Student: What surface of the target does the binder cover?

Tutor: Parts of two helices, with nearby loops and a stretch of strand, on a response regulator receiver domain-containing protein from Paraburkholderia.

Student: The target sequence is: MIAVIDDDASVREAVKSLITSQGLPVRSYSSAEQFLASSDFHLVTCVVTDIKLEGMSGMQLQHYLRAARCPAPVILMTAYFDESTRGEATAHGAAAYLVKPFSGAELLGEIEKALSSRESP

The binder, a nanobody, starts as: QVQLVESGGGLVQAGGSLRLSCAASGSISKVNRMGWYRQAPGKQRELVATIYNFGITDYADSVKGRFTISRDNAKNTVYLQMNSLKPEDTAVYYCRHEDFTEGGSPSYWGQGTQVTVSS

Folding the sequences together gives this model.
Amino acid sequence: MIAVIDDDASVREAVKSLITSQGLPVRSYSSAEQFLASSDFHLVTCVVTDIKLEGMSGMQLQHYLRAARCPAPVILMTAYFDESTRGEATAHGAAAYLVKPFSGAELLGEIEKALSSRESP
Amino acid sequence: QVQLVESGGGLVQAGGSLRLSCAASGSISKVNRMGWYRQAPGKQRELVATIYNFGITDYADSVKGRFTISRDNAKNTVYLQMNSLKPEDTAVYYCRHEDFTEGGSPSYWGQGTQVTVSS
């Protein structure tokens, strides 16, 4: 399943609805901690998270998932472009870095790429 | 169902150091965060530093480079090493423990320990 994490309920529901419209299994969370504590954590295939969250940030979540050897690619969303943050995300292996506002097609394209690069032959 | 015991506060001259300790006991969740908040007279309680059970830390800008938070998982104890103390660090320091579960995020507070930095 795809995990969507954003503390903005409007964005969270819009992204969840978009992913659902593609027939992909998705669950949404209002915080990184809620996601990490969930019973579905082991079923995650891709994480779509806002960088700026209350508590654990999306960047911190990415670092944790890599340290825990979670194979799920991470797509980061942000309201503000920041080259330093983009560089850090890329250096730590983020699958994508998306600046809001982005189109539904742009997000779905990045999800499809991330899921394809994860699959084994 | 988490109990917190704080220690280490006191009076110190500007430029000095103190180390705070907070021991947690009881039912502790697999995803949790401990940390320190402080409240000066007439001000709102503010975040100082936090640490997750898996080691991720965060600091208020005002203490970065001077304070270090650490954790001993075997003792469920969090420490705050406070160096280069300033009079504006004077406050009651509260330990906080946050558990994260699917059903909620209960948090627990210590009683507070006074830190006073004299000029």

Tutor: Numbering runs sequentially along each chain, and every replacement is in the binder. Structures and outcomes alike are computed from modelled interfaces, not measured. We compare each candidate with the reference, the best design so far.

Student: Tell me whether K30R affects binding.

Tutor: It seems to: predicted binding improves. In CDR1, lysine only grazes target L36 and A37. Arginine rests against A37 and hydrogen-bonds to both backbones, probably helped by its multiple donor groups. Binder I56 also gains contact with target M56. R30 enters the reference.

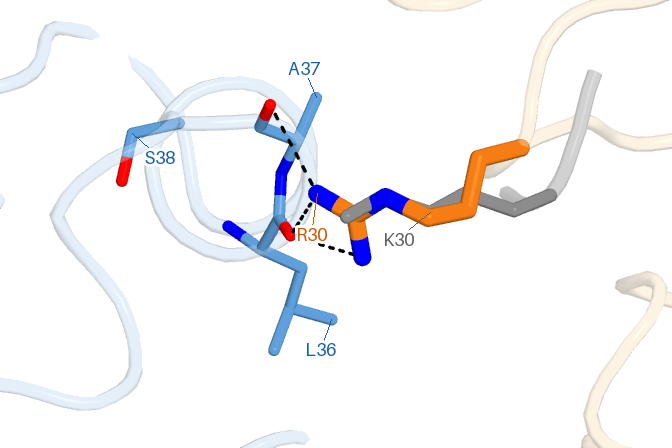
K30R beside target L36, A37 and S38, with the old side chain gray, the new one orange and target residues blue. Here and below, any dashes link polar atoms that lie close in one sampled model; the text follows the consensus of the predictions, so the two can differ.

Student: Does the D58N, G103T, G104S candidate bind more tightly than the reference?

Tutor: Yes, more tightly in the prediction, and all three are kept. In CDR2, N58 preserves aspartate's hydrogen bond to target Q60 without the charge. Neither CDR3 replacement makes steady contact, though binder E102 gains a backbone hydrogen bond to target Q34. No single replacement can take the credit.

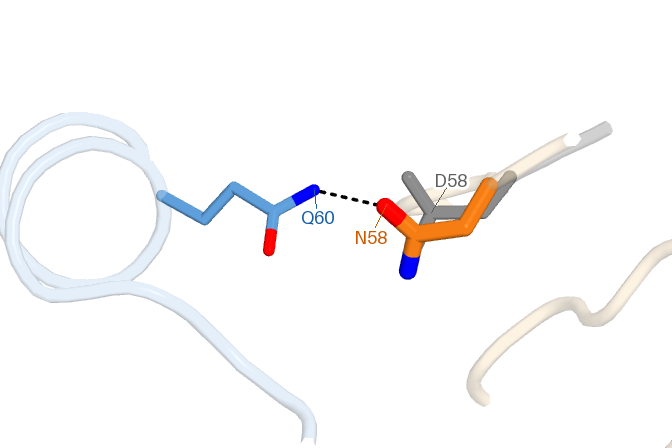
D58N beside target Q60.

Student: What is the expected effect of F100K with E102N?

Tutor: They are expected to diminish binding greatly. In the reference's CDR3, F100 lies against target E33, and E102 against target S38. The candidate has no reliable pose. Losing the ring, the acid or both may be responsible.

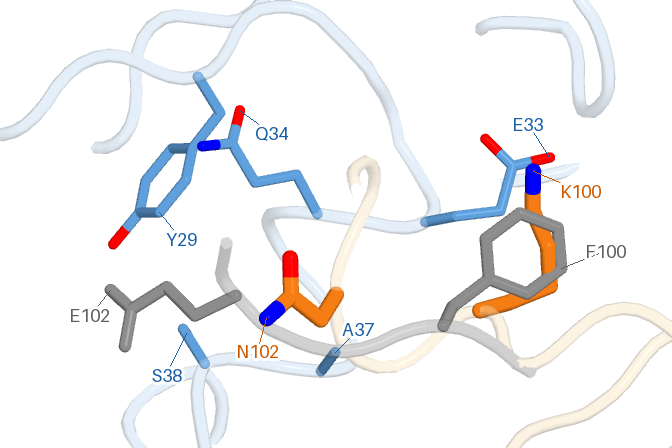
E102N and F100K laid onto the reference pose, near target Y29, E33, Q34, A37 and S38.

Student: Summarise the consequence of Y52H with P106T.

Tutor: Enhanced binding is predicted, so both carry forward. In CDR2, the smaller histidine keeps tyrosine's hydrogen bond to target E33 and its packing on E33 and M56, but loses the bond to M56's backbone. T106 makes no steady contact. Binder V31 now meets target E33 and binder R33 gains a salt bridge to target E54, while E102 loses its bond to target Q34. The smaller ring may let the loops settle differently.

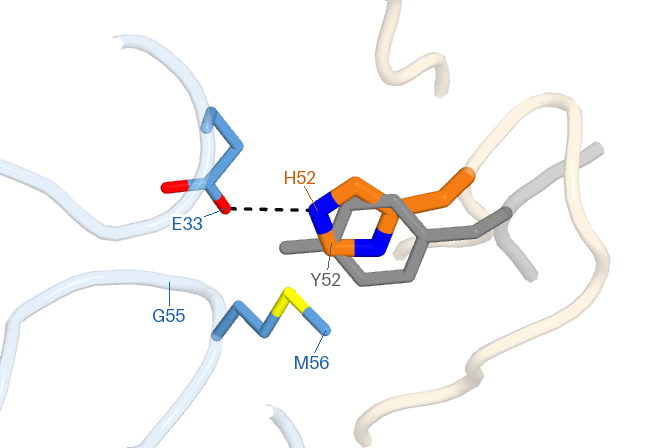
Y52H among target E33, G55 and M56.

Student: If the binder carried R33H, N58Q and T103Q, would binding get stronger?

Tutor: No, it is predicted to weaken sharply. R33 in CDR1 forms salt bridges with target E33 and E54, whereas histidine, shorter and mostly neutral, only brushes E33. Q58 gains hydrogen bonds to target Q60 and the G55 backbone, and position 103 stays marginal. The lost charge pairing probably outweighs those gains.

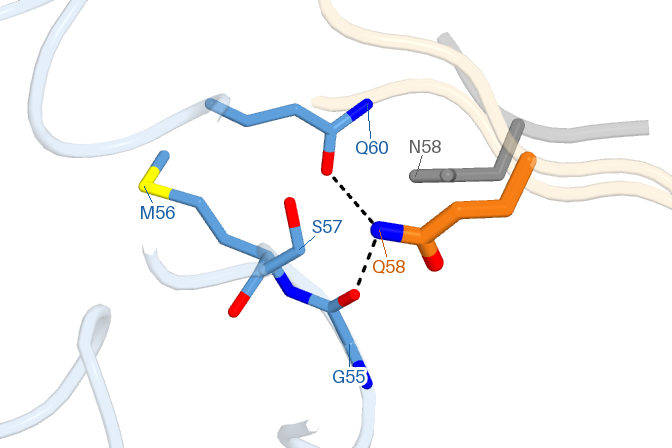
N58Q near target G55, M56, S57 and Q60.

Student: Is F54L with E102T and T103P a gain or a loss?

Tutor: A large predicted loss. In the reference, F54 in CDR2 sits on a hydrophobic patch of target L36, M56 and Y64, and E102 now forms a salt bridge with target R27. The candidate removes both the ring and the acid, adds a backbone-restricting proline, and finds no dependable pose.

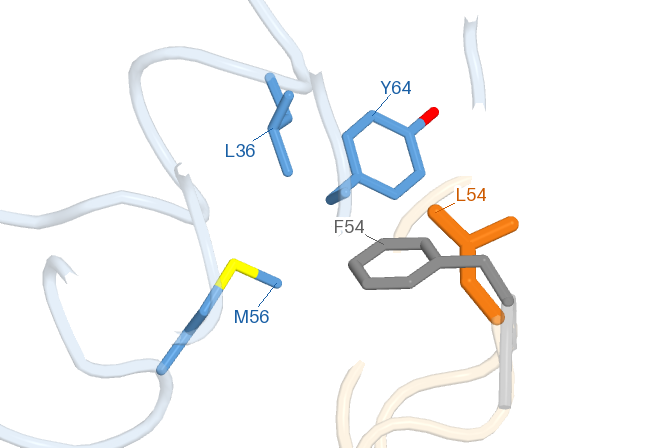
F54L beside target L36, M56 and Y64.

Student: Tell me whether R30W with F54I affects binding.

Tutor: It seems to: modelled binding weakens greatly, and the pose becomes uncertain. Tryptophan is unlikely to reproduce arginine's several bonds to the target backbone, and isoleucine offers the hydrophobic patch no flat face. Either could be the cause.

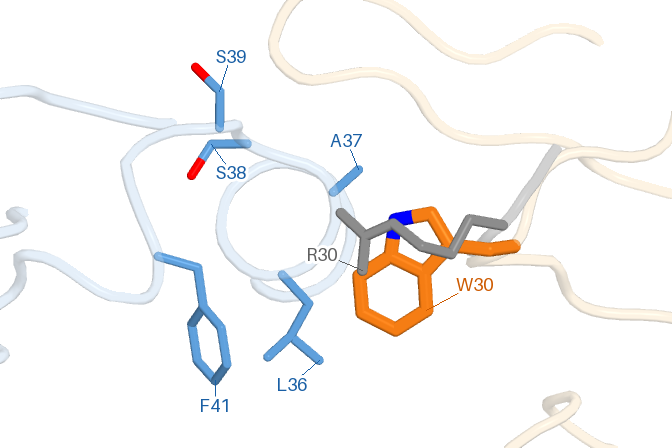
R30W near target L36, A37, S38, S39 and F41.

Student: Does the I56H, F100V candidate bind more tightly?

Tutor: No, far less tightly by prediction. In the reference's CDR2, I56 leans on target M56 and Q60, while F100 covers target E33. A more polar 56 and a smaller 100 may weaken both contacts, but with no trustworthy pose, that remains inference.

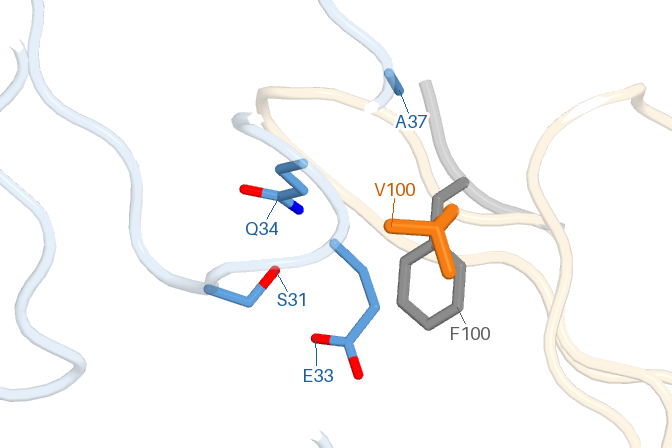
F100V laid onto the reference pose, near target S31, E33, Q34 and A37.

Student: What is the expected effect of R30P with T103D?

Tutor: They are expected to diminish binding. Proline has no hydrogen-bond donor and loses R30's hold on the backbone of target L36, A37 and S38. Position 103 skims target Q34 either way, so position 30 is the likelier cause.

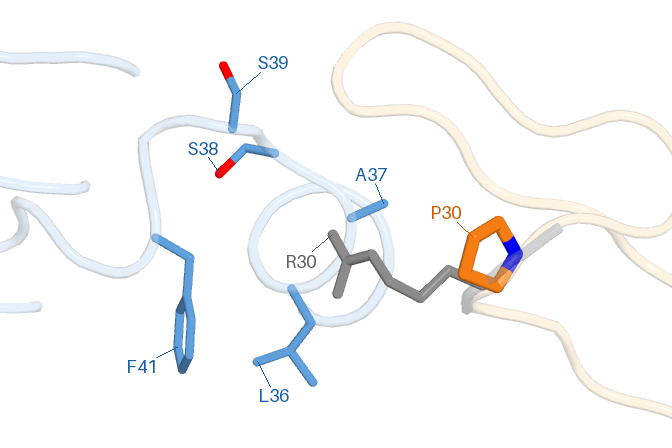
R30P near target L36, A37, S38, S39 and F41.

Student: Summarise the consequence of F54S.

Tutor: Greatly reduced binding is predicted. Small, polar serine leaves target L36 and M56 and scarcely reaches Y64. Binder R30, R33 and H52 each lose a polar contact too, and a new bond from binder Y37 to target E54 does not compensate. This lone replacement suggests the ring anchors the surrounding interface.

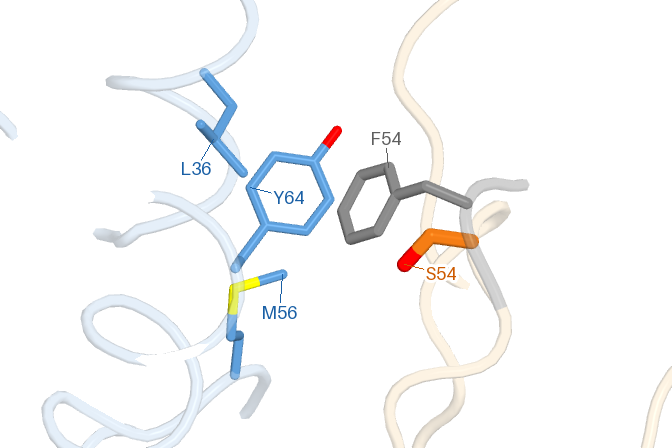
F54S beside target L36, M56 and Y64.

Student: If the binder carried S29F and E98T, would binding get stronger?

Tutor: Yes, it is predicted to, and both join the reference. E98 in CDR3 sits near target E54, so neutral threonine plausibly relieves repulsion. Position 29 makes no steady contact before or after, leaving its share unexplained. The gain comes despite binder V31 leaving target L36 and binder R33 losing its bridge to target E54.

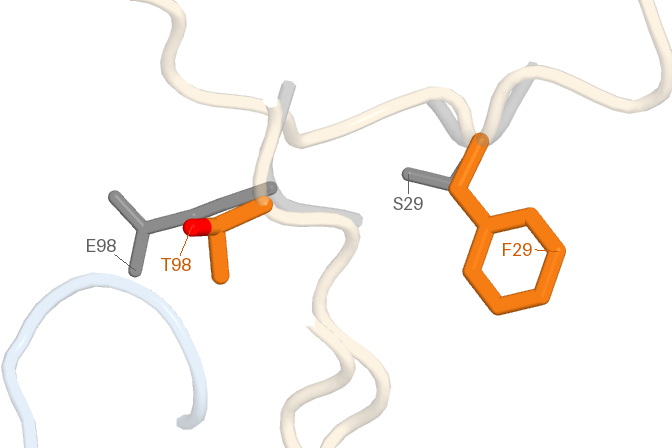
E98T and S29F, with no target residue close enough to draw.

Student: Is F100Y with E102A and T103K a gain or a loss?

Tutor: A large loss, as modelled. Tyrosine still lies against target E33, and position 103 stays peripheral. Alanine touches target S38 but cannot keep glutamate's hydrogen bond to it or the salt bridge to target R27. Binder R33 also loses its bridge to target E33. Those missing charge pairs probably matter most.

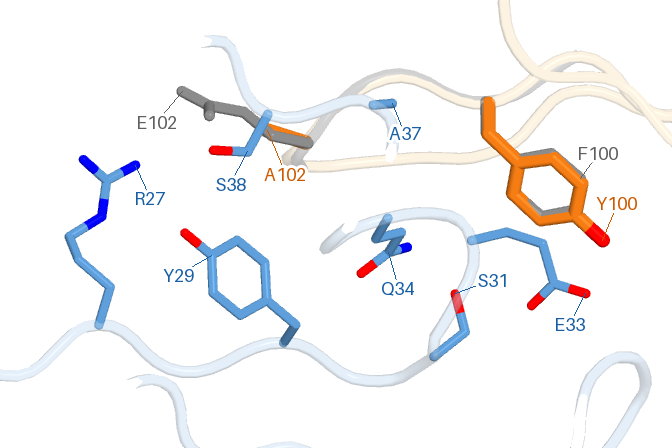
E102A and F100Y near target R27, Y29, S31, E33, Q34, A37 and S38.

Student: Tell me whether R30E with R33K affects binding.

Tutor: It seems to: predicted binding weakens severely, with no convincing pose. Glutamate cannot donate R30's hydrogen bonds to the target backbone. Lysine keeps R33's charge but may pair less well with target E33, though this candidate cannot separate the two effects.

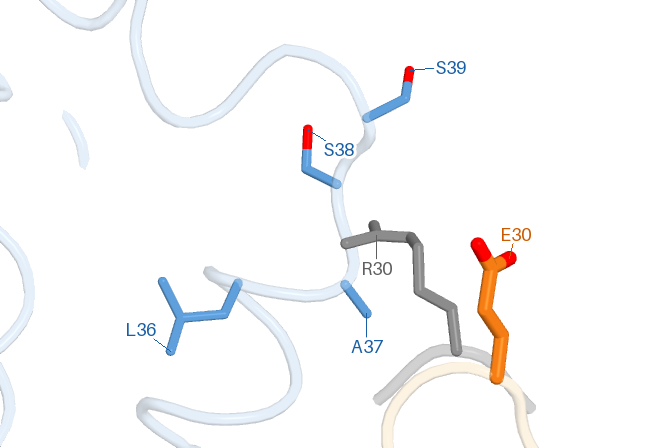
R30E laid onto the reference pose, near target L36, A37, S38 and S39.

Student: Does the F100V, T103L, S104Y candidate bind more tightly?

Tutor: No, it is predicted to bind far less tightly, and its placement is unresolved. Valine again removes the ring lying on target E33. The other replacements add bulk where S104 now makes a backbone hydrogen bond to target Q34, and may distort CDR3.

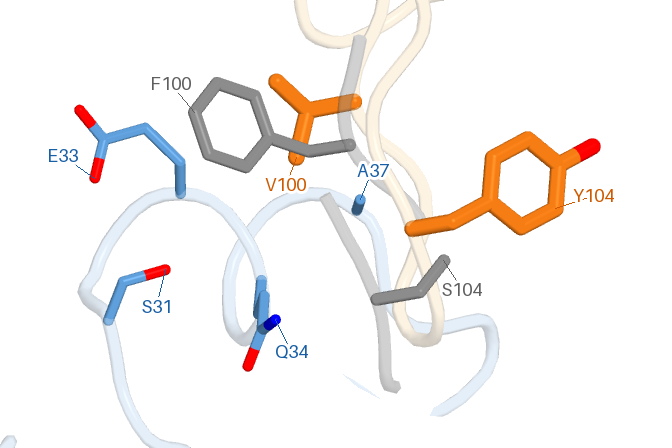
F100V and S104Y near target S31, E33, Q34 and A37.

Student: What is the expected effect of F54W with T101S?

Tutor: They are expected to diminish binding. Tryptophan still covers target L36, M56 and Y64, and position 101 remains at the fringe of target Q34 and A37. Binder R30 stops packing on A37, so the larger ring may shift the fit, but the contacts explain little.

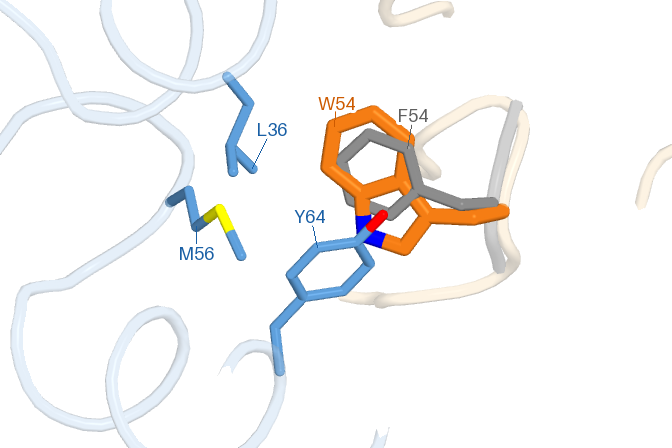
F54W beside target L36, M56 and Y64.

Student: Summarise the consequence of R33Q.

Tutor: Reduced binding is predicted. Neutral glutamine gives up the salt bridge to target E33 and only grazes E33 and G55. As the sole replacement, it supports the value of arginine facing this acid.

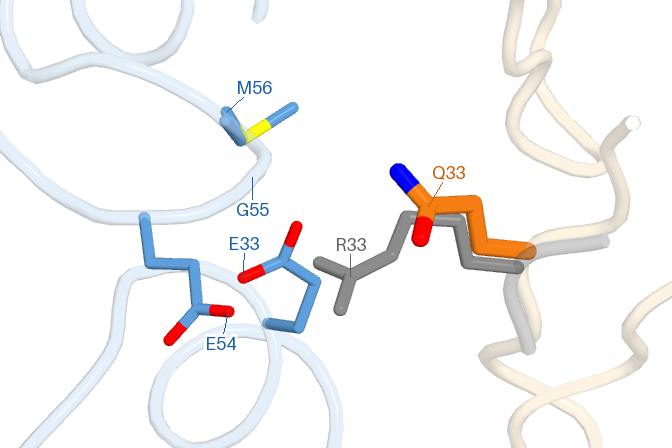
R33Q near target E33, E54, G55 and M56.

Student: Which design is best overall?

Tutor: The one carrying S29F, K30R, Y52H, D58N, E98T, G103T, G104S and P106T. Its modelled interface is confident, and its predicted binding is far better than the starting design's.

Its sequence is: QVQLVESGGGLVQAGGSLRLSCAASGSIFRVNRMGWYRQAPGKQRELVATIHNFGITNYADSVKGRFTISRDNAKNTVYLQMNSLKPEDTAVYYCRHTDFTETSSTSYWGQGTQVTVSS

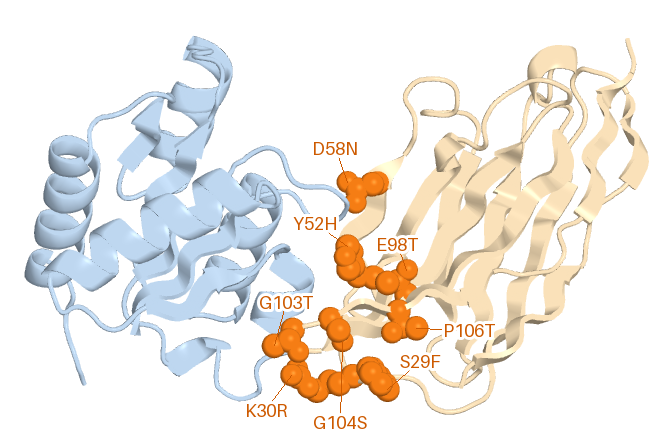
The final complex, with the target pale blue, the binder pale orange and side chains that differ from the start as orange spheres.

Student: What does this target want from a binder?

Tutor: The predictions favor phenylalanine at binder position 54 on target L36, M56 and Y64, arginine at 33 pairing with target E33, and arginine at 30 bonding to the target's L36 and A37 backbone. Single replacements support all three.

Less certainly, since the evidence comes from combined replacements, they favor H52 and F100 around target E33, I56 and N58 by target Q60, E102 pairing with target R27, and a neutral 98 near target E54. They argue against shrinking the rings at 54 and 100, removing the charges at 30, 33 and 102, and probably against enlarging 54.